The nanobody covered a mostly helical surface on the stress responsive A/B barrel domain containing protein of Nitzschia inconspicua, where leucines and alanines lay among acidic residues and lysines. All structures and outcomes here were computed rather than measured, with each effect reflecting how a prediction rated the modelled interface.

Target sequence: MHVKHIVMFTIQDDAPEEKVEAMKQGLLSLPKLVDGFIGFELGVDLKLAAGQDHPAGKNRSIVWTAWFASVPDYERYNESKEHIALVNDLIKPIIVPGSRAAIQYECH

Starting nanobody: QVQLQESGGGLVQAGGSLRLSCAVSGITSGIYMLYWYRQAPGKQRELVAIILFSGTALYADSAKGRFTISRDNTKNTVYLQMDNLKPEDTAVYYCNAFYGDSQYWGQGTQVTVSS

Each variant was made from the baseline, the best design up to that point, and compared with it.

The first variant was p.Tyr35Lys + p.Leu52Lys + p.Ser54Thr. Binder Tyr35 had grazed target Gln25 and Ser29, Leu52 had rested on target Leu86 and Asp89, and Ser54 had hydrogen-bonded to that aspartate. Predicted affinity was much lower, and no reliable pose emerged. Burying lysine charges may have been costly.

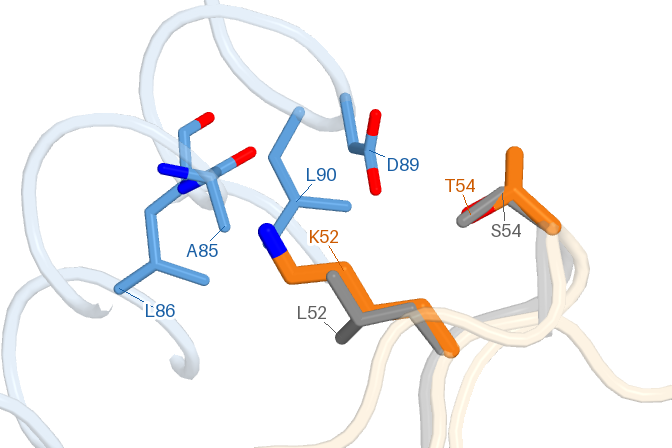
Replacements p.Leu52Lys + p.Ser54Thr are laid onto the earlier pose near target Leu86 and Asp89, with old side chains gray, new ones orange and target residues blue. Throughout, dashed lines are the polar contacts of just the one model drawn; the text counts only contacts that most of the models share.

In p.Leu58Gly + p.Phe98Gly, the leucine had contacted target Leu33, Glu82 and Leu86, and the phenylalanine target Glu21 and Gln25. The variant had far lower predicted affinity and could not be placed confidently, plausibly because glycine left both patches uncovered.

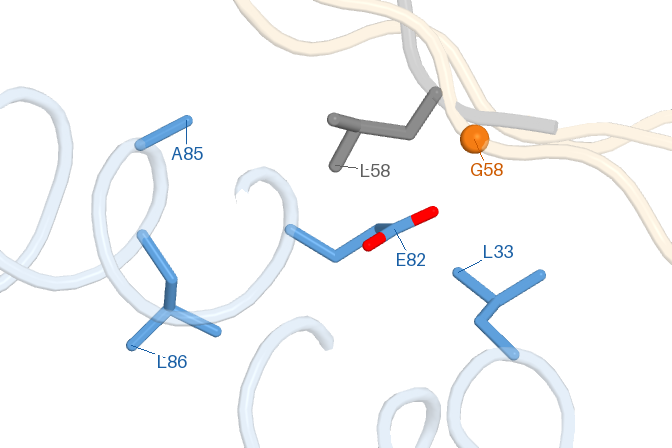
Replacement p.Leu58Gly is shown with target Leu33, Glu82 and Leu86.

Next, p.Tyr32Arg + p.Tyr59Leu changed one ring lying against target Lys19, Ala22 and Leu90 and another brushing target Leu33 and Glu82. Predicted affinity fell sharply. The pose was uncertain, though arginine might have been repelled by target Lys19.

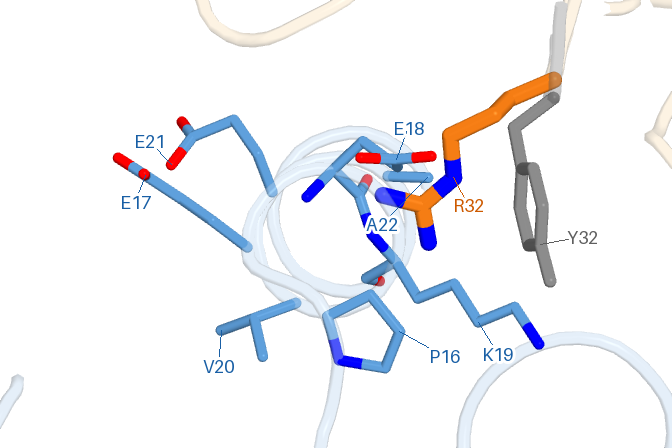
Replacement p.Tyr32Arg is overlaid on the earlier pose near target Lys19 and Ala22.

The pair p.Tyr32Phe + p.Ser54Lys altered the same ring beside target Lys19 and the serine bonded to target Asp89. Predicted affinity was lower. The phenylalanine only grazed target Ala22, and the lysine formed no salt bridge with target Asp89, suggesting that an opposite charge was no substitute for a well-placed hydroxyl.

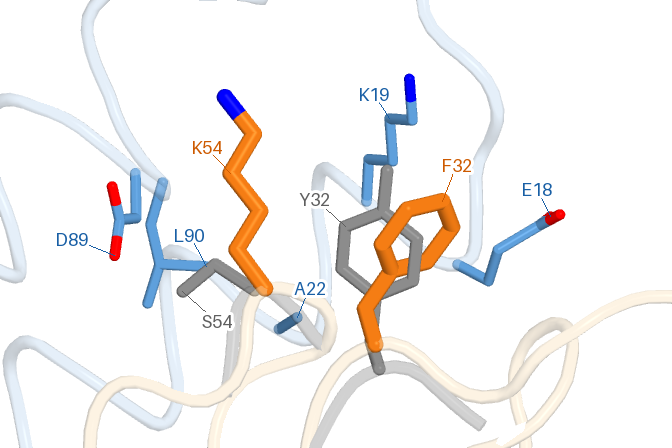
Replacements p.Tyr32Phe + p.Ser54Lys appear with target Lys19, Ala22 and Asp89.

With p.Ser54Asp + p.Phe98Pro, that serine changed alongside the ring covering target Glu21 and Gln25. Much lower predicted affinity followed, without a dependable pose. Aspartate probably repelled target Asp89, while proline may have distorted CDR3.

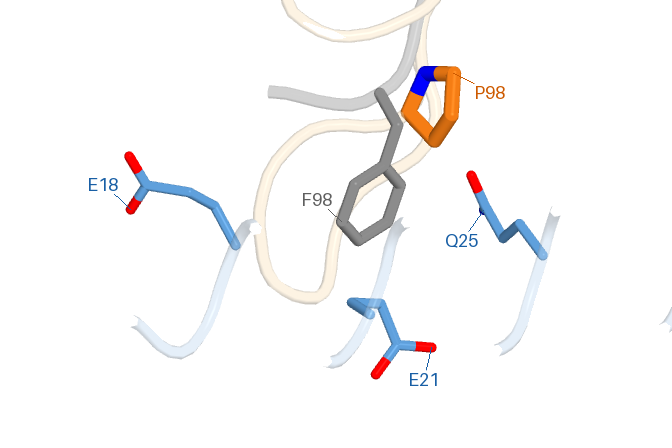
Replacement p.Phe98Pro is laid onto the earlier pose beside target Glu21 and Gln25.

The variant p.Tyr35Arg + p.Phe98Arg exchanged two rings near target Gln25, the first touching it lightly and the second closely. Predicted affinity dropped steeply, and the binder's position was unresolved. Flexible, charged arginines presumably made poor substitutes for aromatic packing.

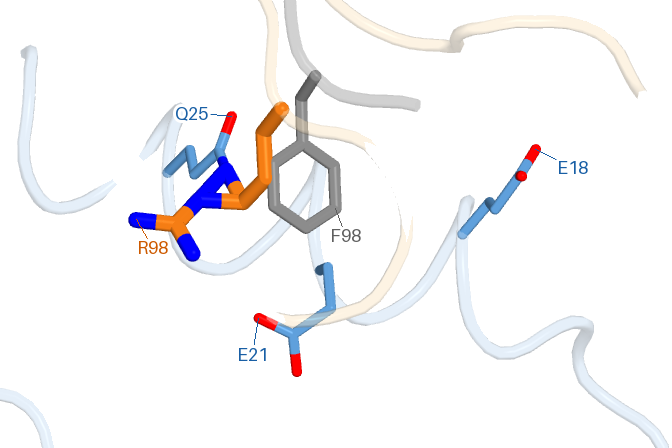
Replacement p.Phe98Arg is shown with target Glu18, Glu21 and Gln25.

In p.Tyr32Asn + p.Leu58Tyr + p.Phe98Leu, the original residues had covered the patches around target Ala22, Leu33 and Gln25, respectively. Predicted affinity was far lower. With no trustworthy pose, the loss could not be traced to any one contact.

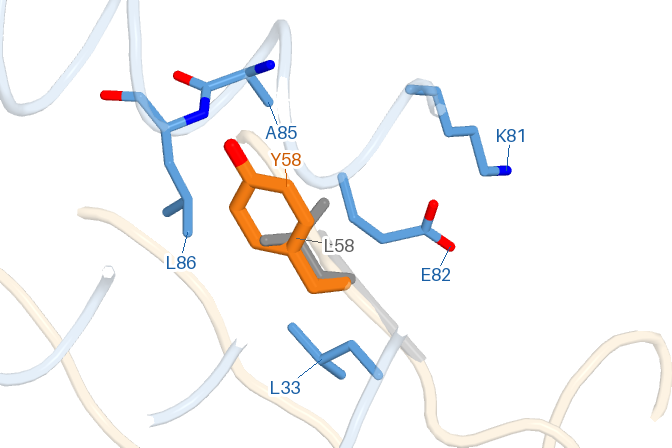
Replacement p.Leu58Tyr is overlaid on the earlier pose near target Leu33, Glu82 and Leu86.

Then p.Leu52Asn + p.Tyr59Leu replaced the leucine against target Leu86 and Asp89 and the tyrosine skimming target Leu33 and Glu82. This gave much lower predicted affinity and no reliable pose. Polar asparagine may have suited the partly hydrophobic patch poorly.

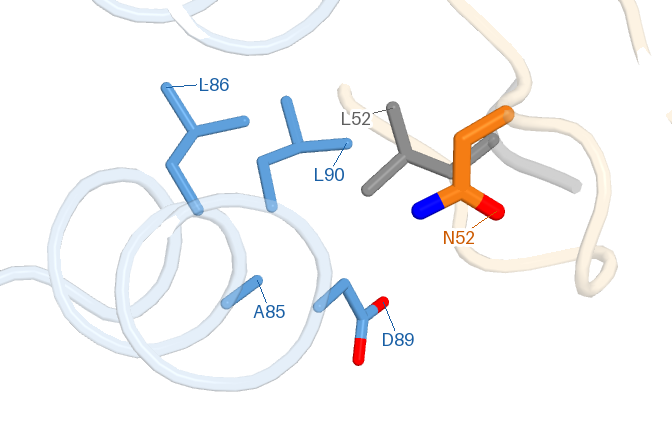
Replacement p.Leu52Asn is laid onto the earlier pose beside target Leu86 and Asp89.

The replacements p.Tyr32Ala + p.Leu58Val shortened side chains that had reached target Lys19, Ala22 and Leu90, and target Leu33, Glu82 and Leu86. Predicted affinity was far lower and placement uncertain, perhaps because the smaller residues left gaps.

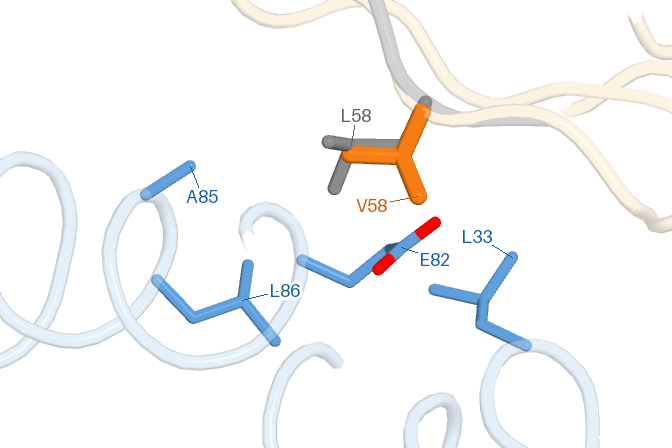
Replacement p.Leu58Val is overlaid on the earlier pose near target Leu33 and Leu86.

In p.Ala57Gly + p.Asp101Thr, the alanine had made no consistent contact, while the CDR3 aspartate had sat near the like charge of target Glu17. Predicted affinity was higher, and this variant became the baseline. Binder Thr101 settled against target Glu17 and Gly57 remained out of contact. Binder Leu52 gained contact with target Ala85, while binder Thr56 lost its hydrogen bond to target Asp89. Relief of charge repulsion was a likely explanation, although the glycine could have contributed.

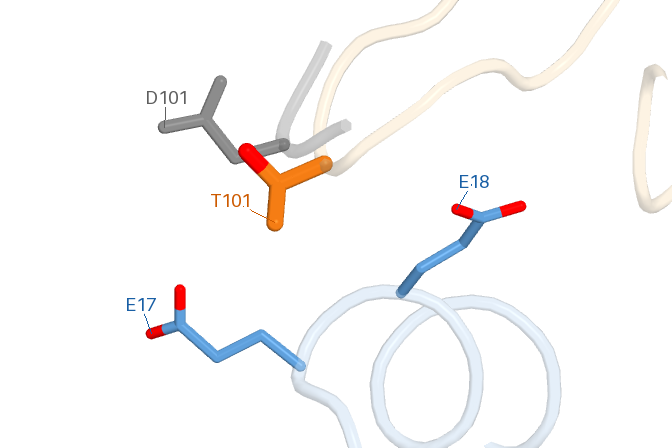
Replacement p.Asp101Thr appears with target Glu17 and Glu18.

On this baseline, p.Thr56Ser + p.Gln103His changed a threonine grazing target Ala85 and Asp89 and a glutamine with no steady partner. Predicted affinity was essentially unchanged, so neither was kept. The serine hydrogen-bonded to target Asp89 and the histidine to target Gln25. Binder Thr101 reached target Glu21, while binder Leu52 left target Ala85. The new bonds may only have repaid the cost of displacing water.

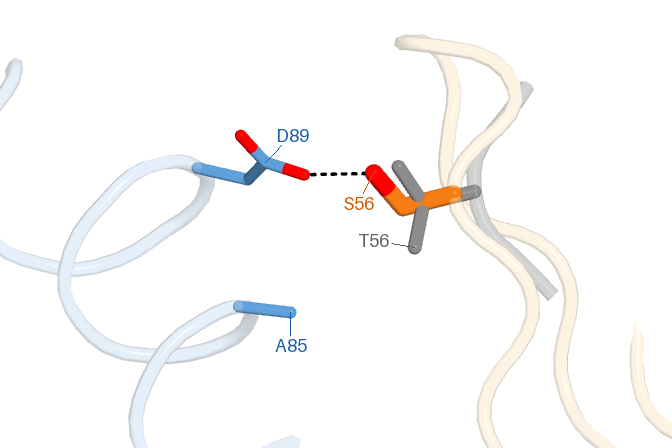
Replacement p.Thr56Ser is shown with target Ala85 and Asp89.

Before p.Met33Trp + p.Leu58Val, the methionine had lain against target Ala22 and Leu90, and the leucine against target Leu33 and Glu82. Predicted affinity was much lower, with no convincing pose. Tryptophan may have crowded its site, or valine fallen short of its partners.

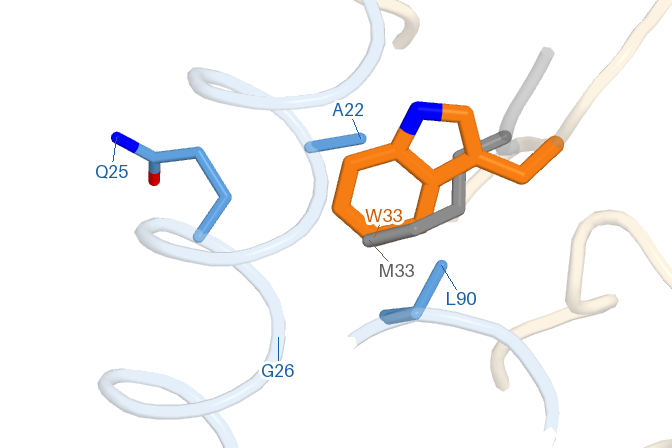
Replacement p.Met33Trp is laid onto the earlier pose near target Ala22 and Leu90.

The variant p.Leu58Ile + p.Thr101Pro changed that same leucine and the threonine resting on target Glu17. Predicted affinity came out lower. Isoleucine added contacts with target Ala85 and Leu86, and binder Tyr35 gained hydrogen bonds to target Ser29 and the Gln25 backbone, but proline scarcely reached target Glu17. These mostly richer contacts did not readily explain the decline.

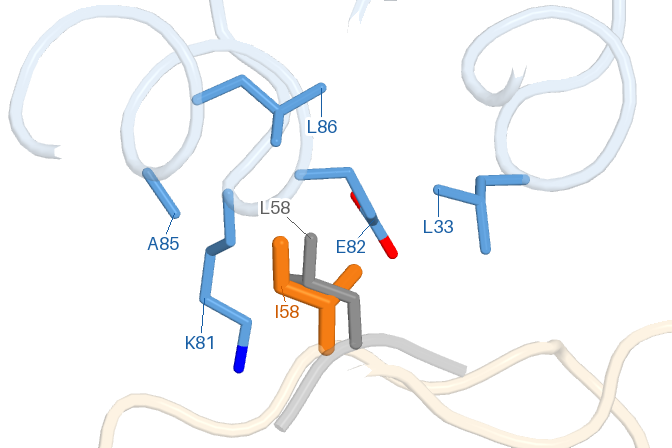
Replacement p.Leu58Ile appears with target Leu33, Glu82, Ala85 and Leu86.

In p.Tyr32Arg + p.Tyr35Asn, the first tyrosine had leaned on target Lys19 and Ala22, and the second had brushed target Gln25, Gly26 and Ser29. The result was lower predicted affinity. Arginine kept the packing but brought positive charge close to target Lys19, while asparagine made no steady contact. Either could have been responsible.

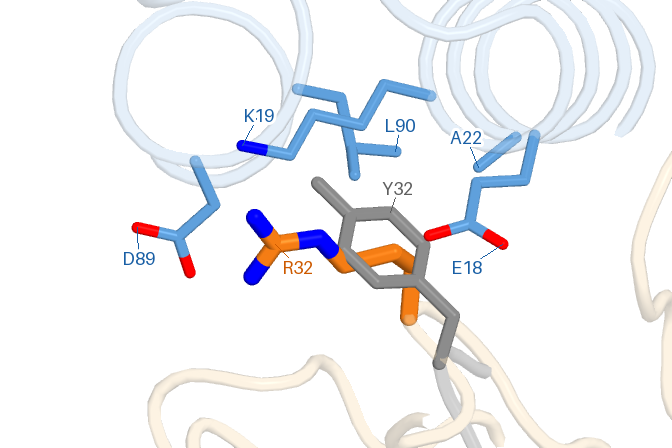
Replacement p.Tyr32Arg is shown with target Glu18, Lys19 and Ala22.

Next came p.Phe53Trp + p.Gln103His, where the phenylalanine had rested on target Asp89 and the glutamine had lacked a partner. Predicted affinity rose, and both replacements entered the baseline. Tryptophan lay across target Lys19, Ala22 and Leu90, and histidine hydrogen-bonded to target Gln25. Binder Tyr32 lost its contacts, while binder Ile31 reached target Lys19, binder Leu52 shifted from target Ala85 to Leu90, and binder Thr56 regained its bond to target Asp89. Since the histidine had appeared earlier without a net gain, the larger ring bridging two helices was the likelier cause, though it was never tested alone.

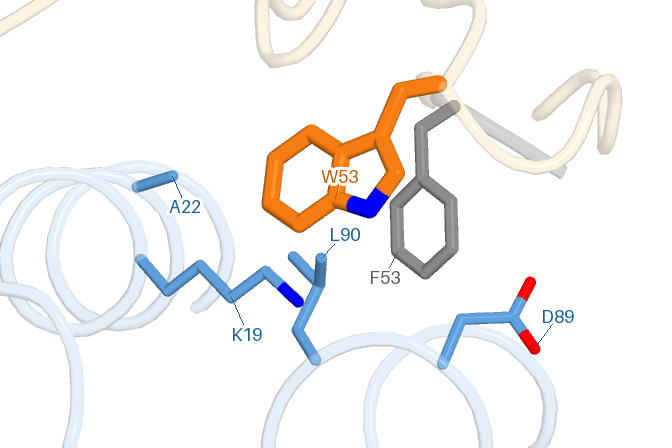
Replacement p.Phe53Trp appears with target Lys19, Ala22, Asp89 and Leu90.

The pair p.Tyr35Trp + p.Ser54Phe replaced residues hydrogen-bonded to target Ser29 and Asp89, respectively. Predicted affinity was far lower. Tryptophan kept the first bond and contacted target Gln25, but phenylalanine hardly met target Asp89, and neighbouring contacts rearranged. The missing hydroxyl and the added bulk were both plausible causes.

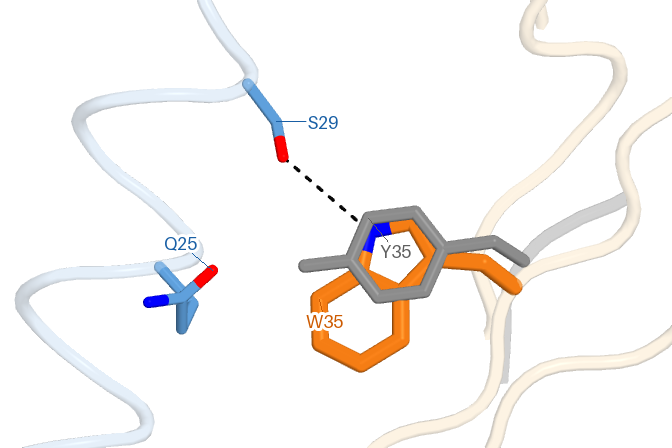
Replacement p.Tyr35Trp is shown with target Gln25 and Ser29.

In p.Ser54Arg + p.Gly100Ser, the original serine had bonded to target Asp89 and the glycine had skimmed target Glu18 and Glu21. Predicted affinity declined. Arginine lay against the aspartate without a hydrogen bond, and the new serine only grazed target Glu18. Again, geometry seemed to matter more than opposite charge.

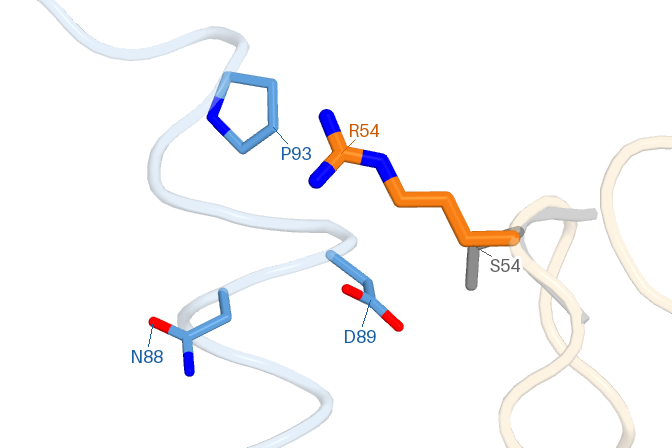
Replacement p.Ser54Arg appears with target Asn88, Asp89 and Pro93.

The variant p.Gly30Ser + p.Tyr32Val + p.Thr56Ser changed two CDR1 residues without steady contacts and a threonine bonded to target Asp89. Higher predicted affinity made it the baseline. Binder Ser30 and Val32 stayed off the target, and Ser56 kept the bond. Binder Ser29 gained a hydrogen bond to target Glu18 and binder Ser54 nestled against target Asp89, although binder Trp53 left target Lys19. The benefit may have been indirect, through loop shape, with the tyrosine dispensable once tryptophan covered its patch.

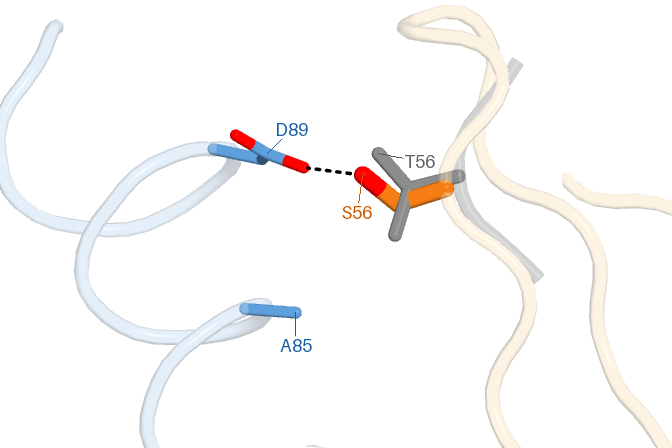
Replacement p.Thr56Ser is shown beside target Ala85 and Asp89.

With p.Leu52Tyr + p.Leu58Met, the first leucine had contacted target Asp89 and Leu90, and the second target Leu33 and Glu82. Predicted affinity was lower. Both new residues kept those partners and tyrosine added target Ala85 and Leu86, but binder Tyr59 lost its backbone hydrogen bond to target Glu82. The longer side chains may have nudged CDR2 out of position.

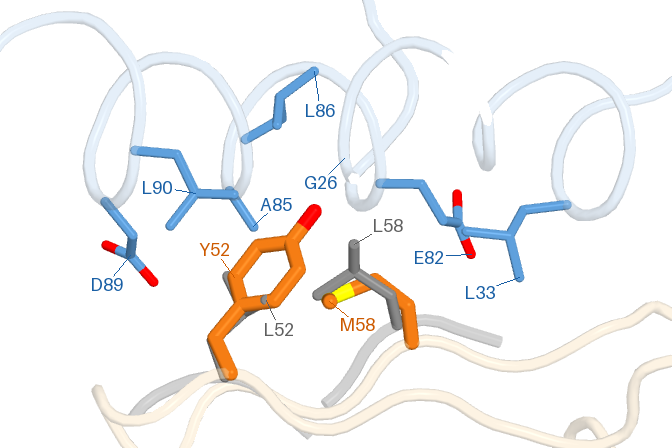
Replacements p.Leu52Tyr + p.Leu58Met appear with target Leu33, Glu82, Leu86, Asp89 and Leu90.

The best design carried p.Gly30Ser + p.Tyr32Val + p.Phe53Trp + p.Thr56Ser + p.Ala57Gly + p.Asp101Thr + p.Gln103His. Its interface was confidently modelled, and its predicted affinity was much higher than that of the starting nanobody.

Final nanobody: QVQLQESGGGLVQAGGSLRLSCAVSGITSSIVMLYWYRQAPGKQRELVAIILWSGSGLYADSAKGRFTISRDNTKNTVYLQMDNLKPEDTAVYYCNAFYGTSHYWGQGTQVTVSS

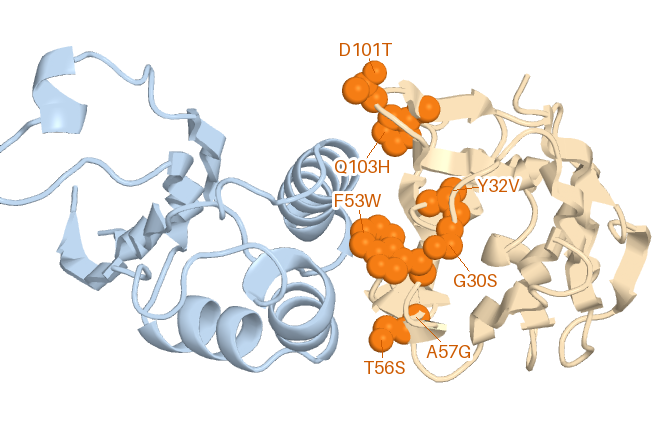
The whole final complex is shown with the target pale blue, the binder pale orange and side chains that differ from the start as orange spheres.

The predictions favored a binder with hydrophobic side chains fitted closely to the helices: Met33 and Trp53 at target Ala22, Leu52 at target Leu90, Leu47 and Leu58 at target Leu33, and Phe98 across target Glu21 and Gln25. Target Asp89 was best served by the small hydroxyl side chains of binder Ser54 and Ser56, and target Glu17 by neutral threonine at binder position 101. Around these, binder Ser29 and His103 hydrogen-bonded to target Glu18 and Gln25, while target Glu82 received a salt bridge from binder Lys64 and a backbone bond from binder Tyr59.

The predictions argued against placing like charges beside target Glu17, Lys19 or Asp89, and against adding bulk merely to gain contacts. Every variant that replaced binder Tyr35, Leu52, Ser54, Leu58 or Phe98 had lower predicted affinity, so these looked best retained, although each was only ever changed alongside other residues.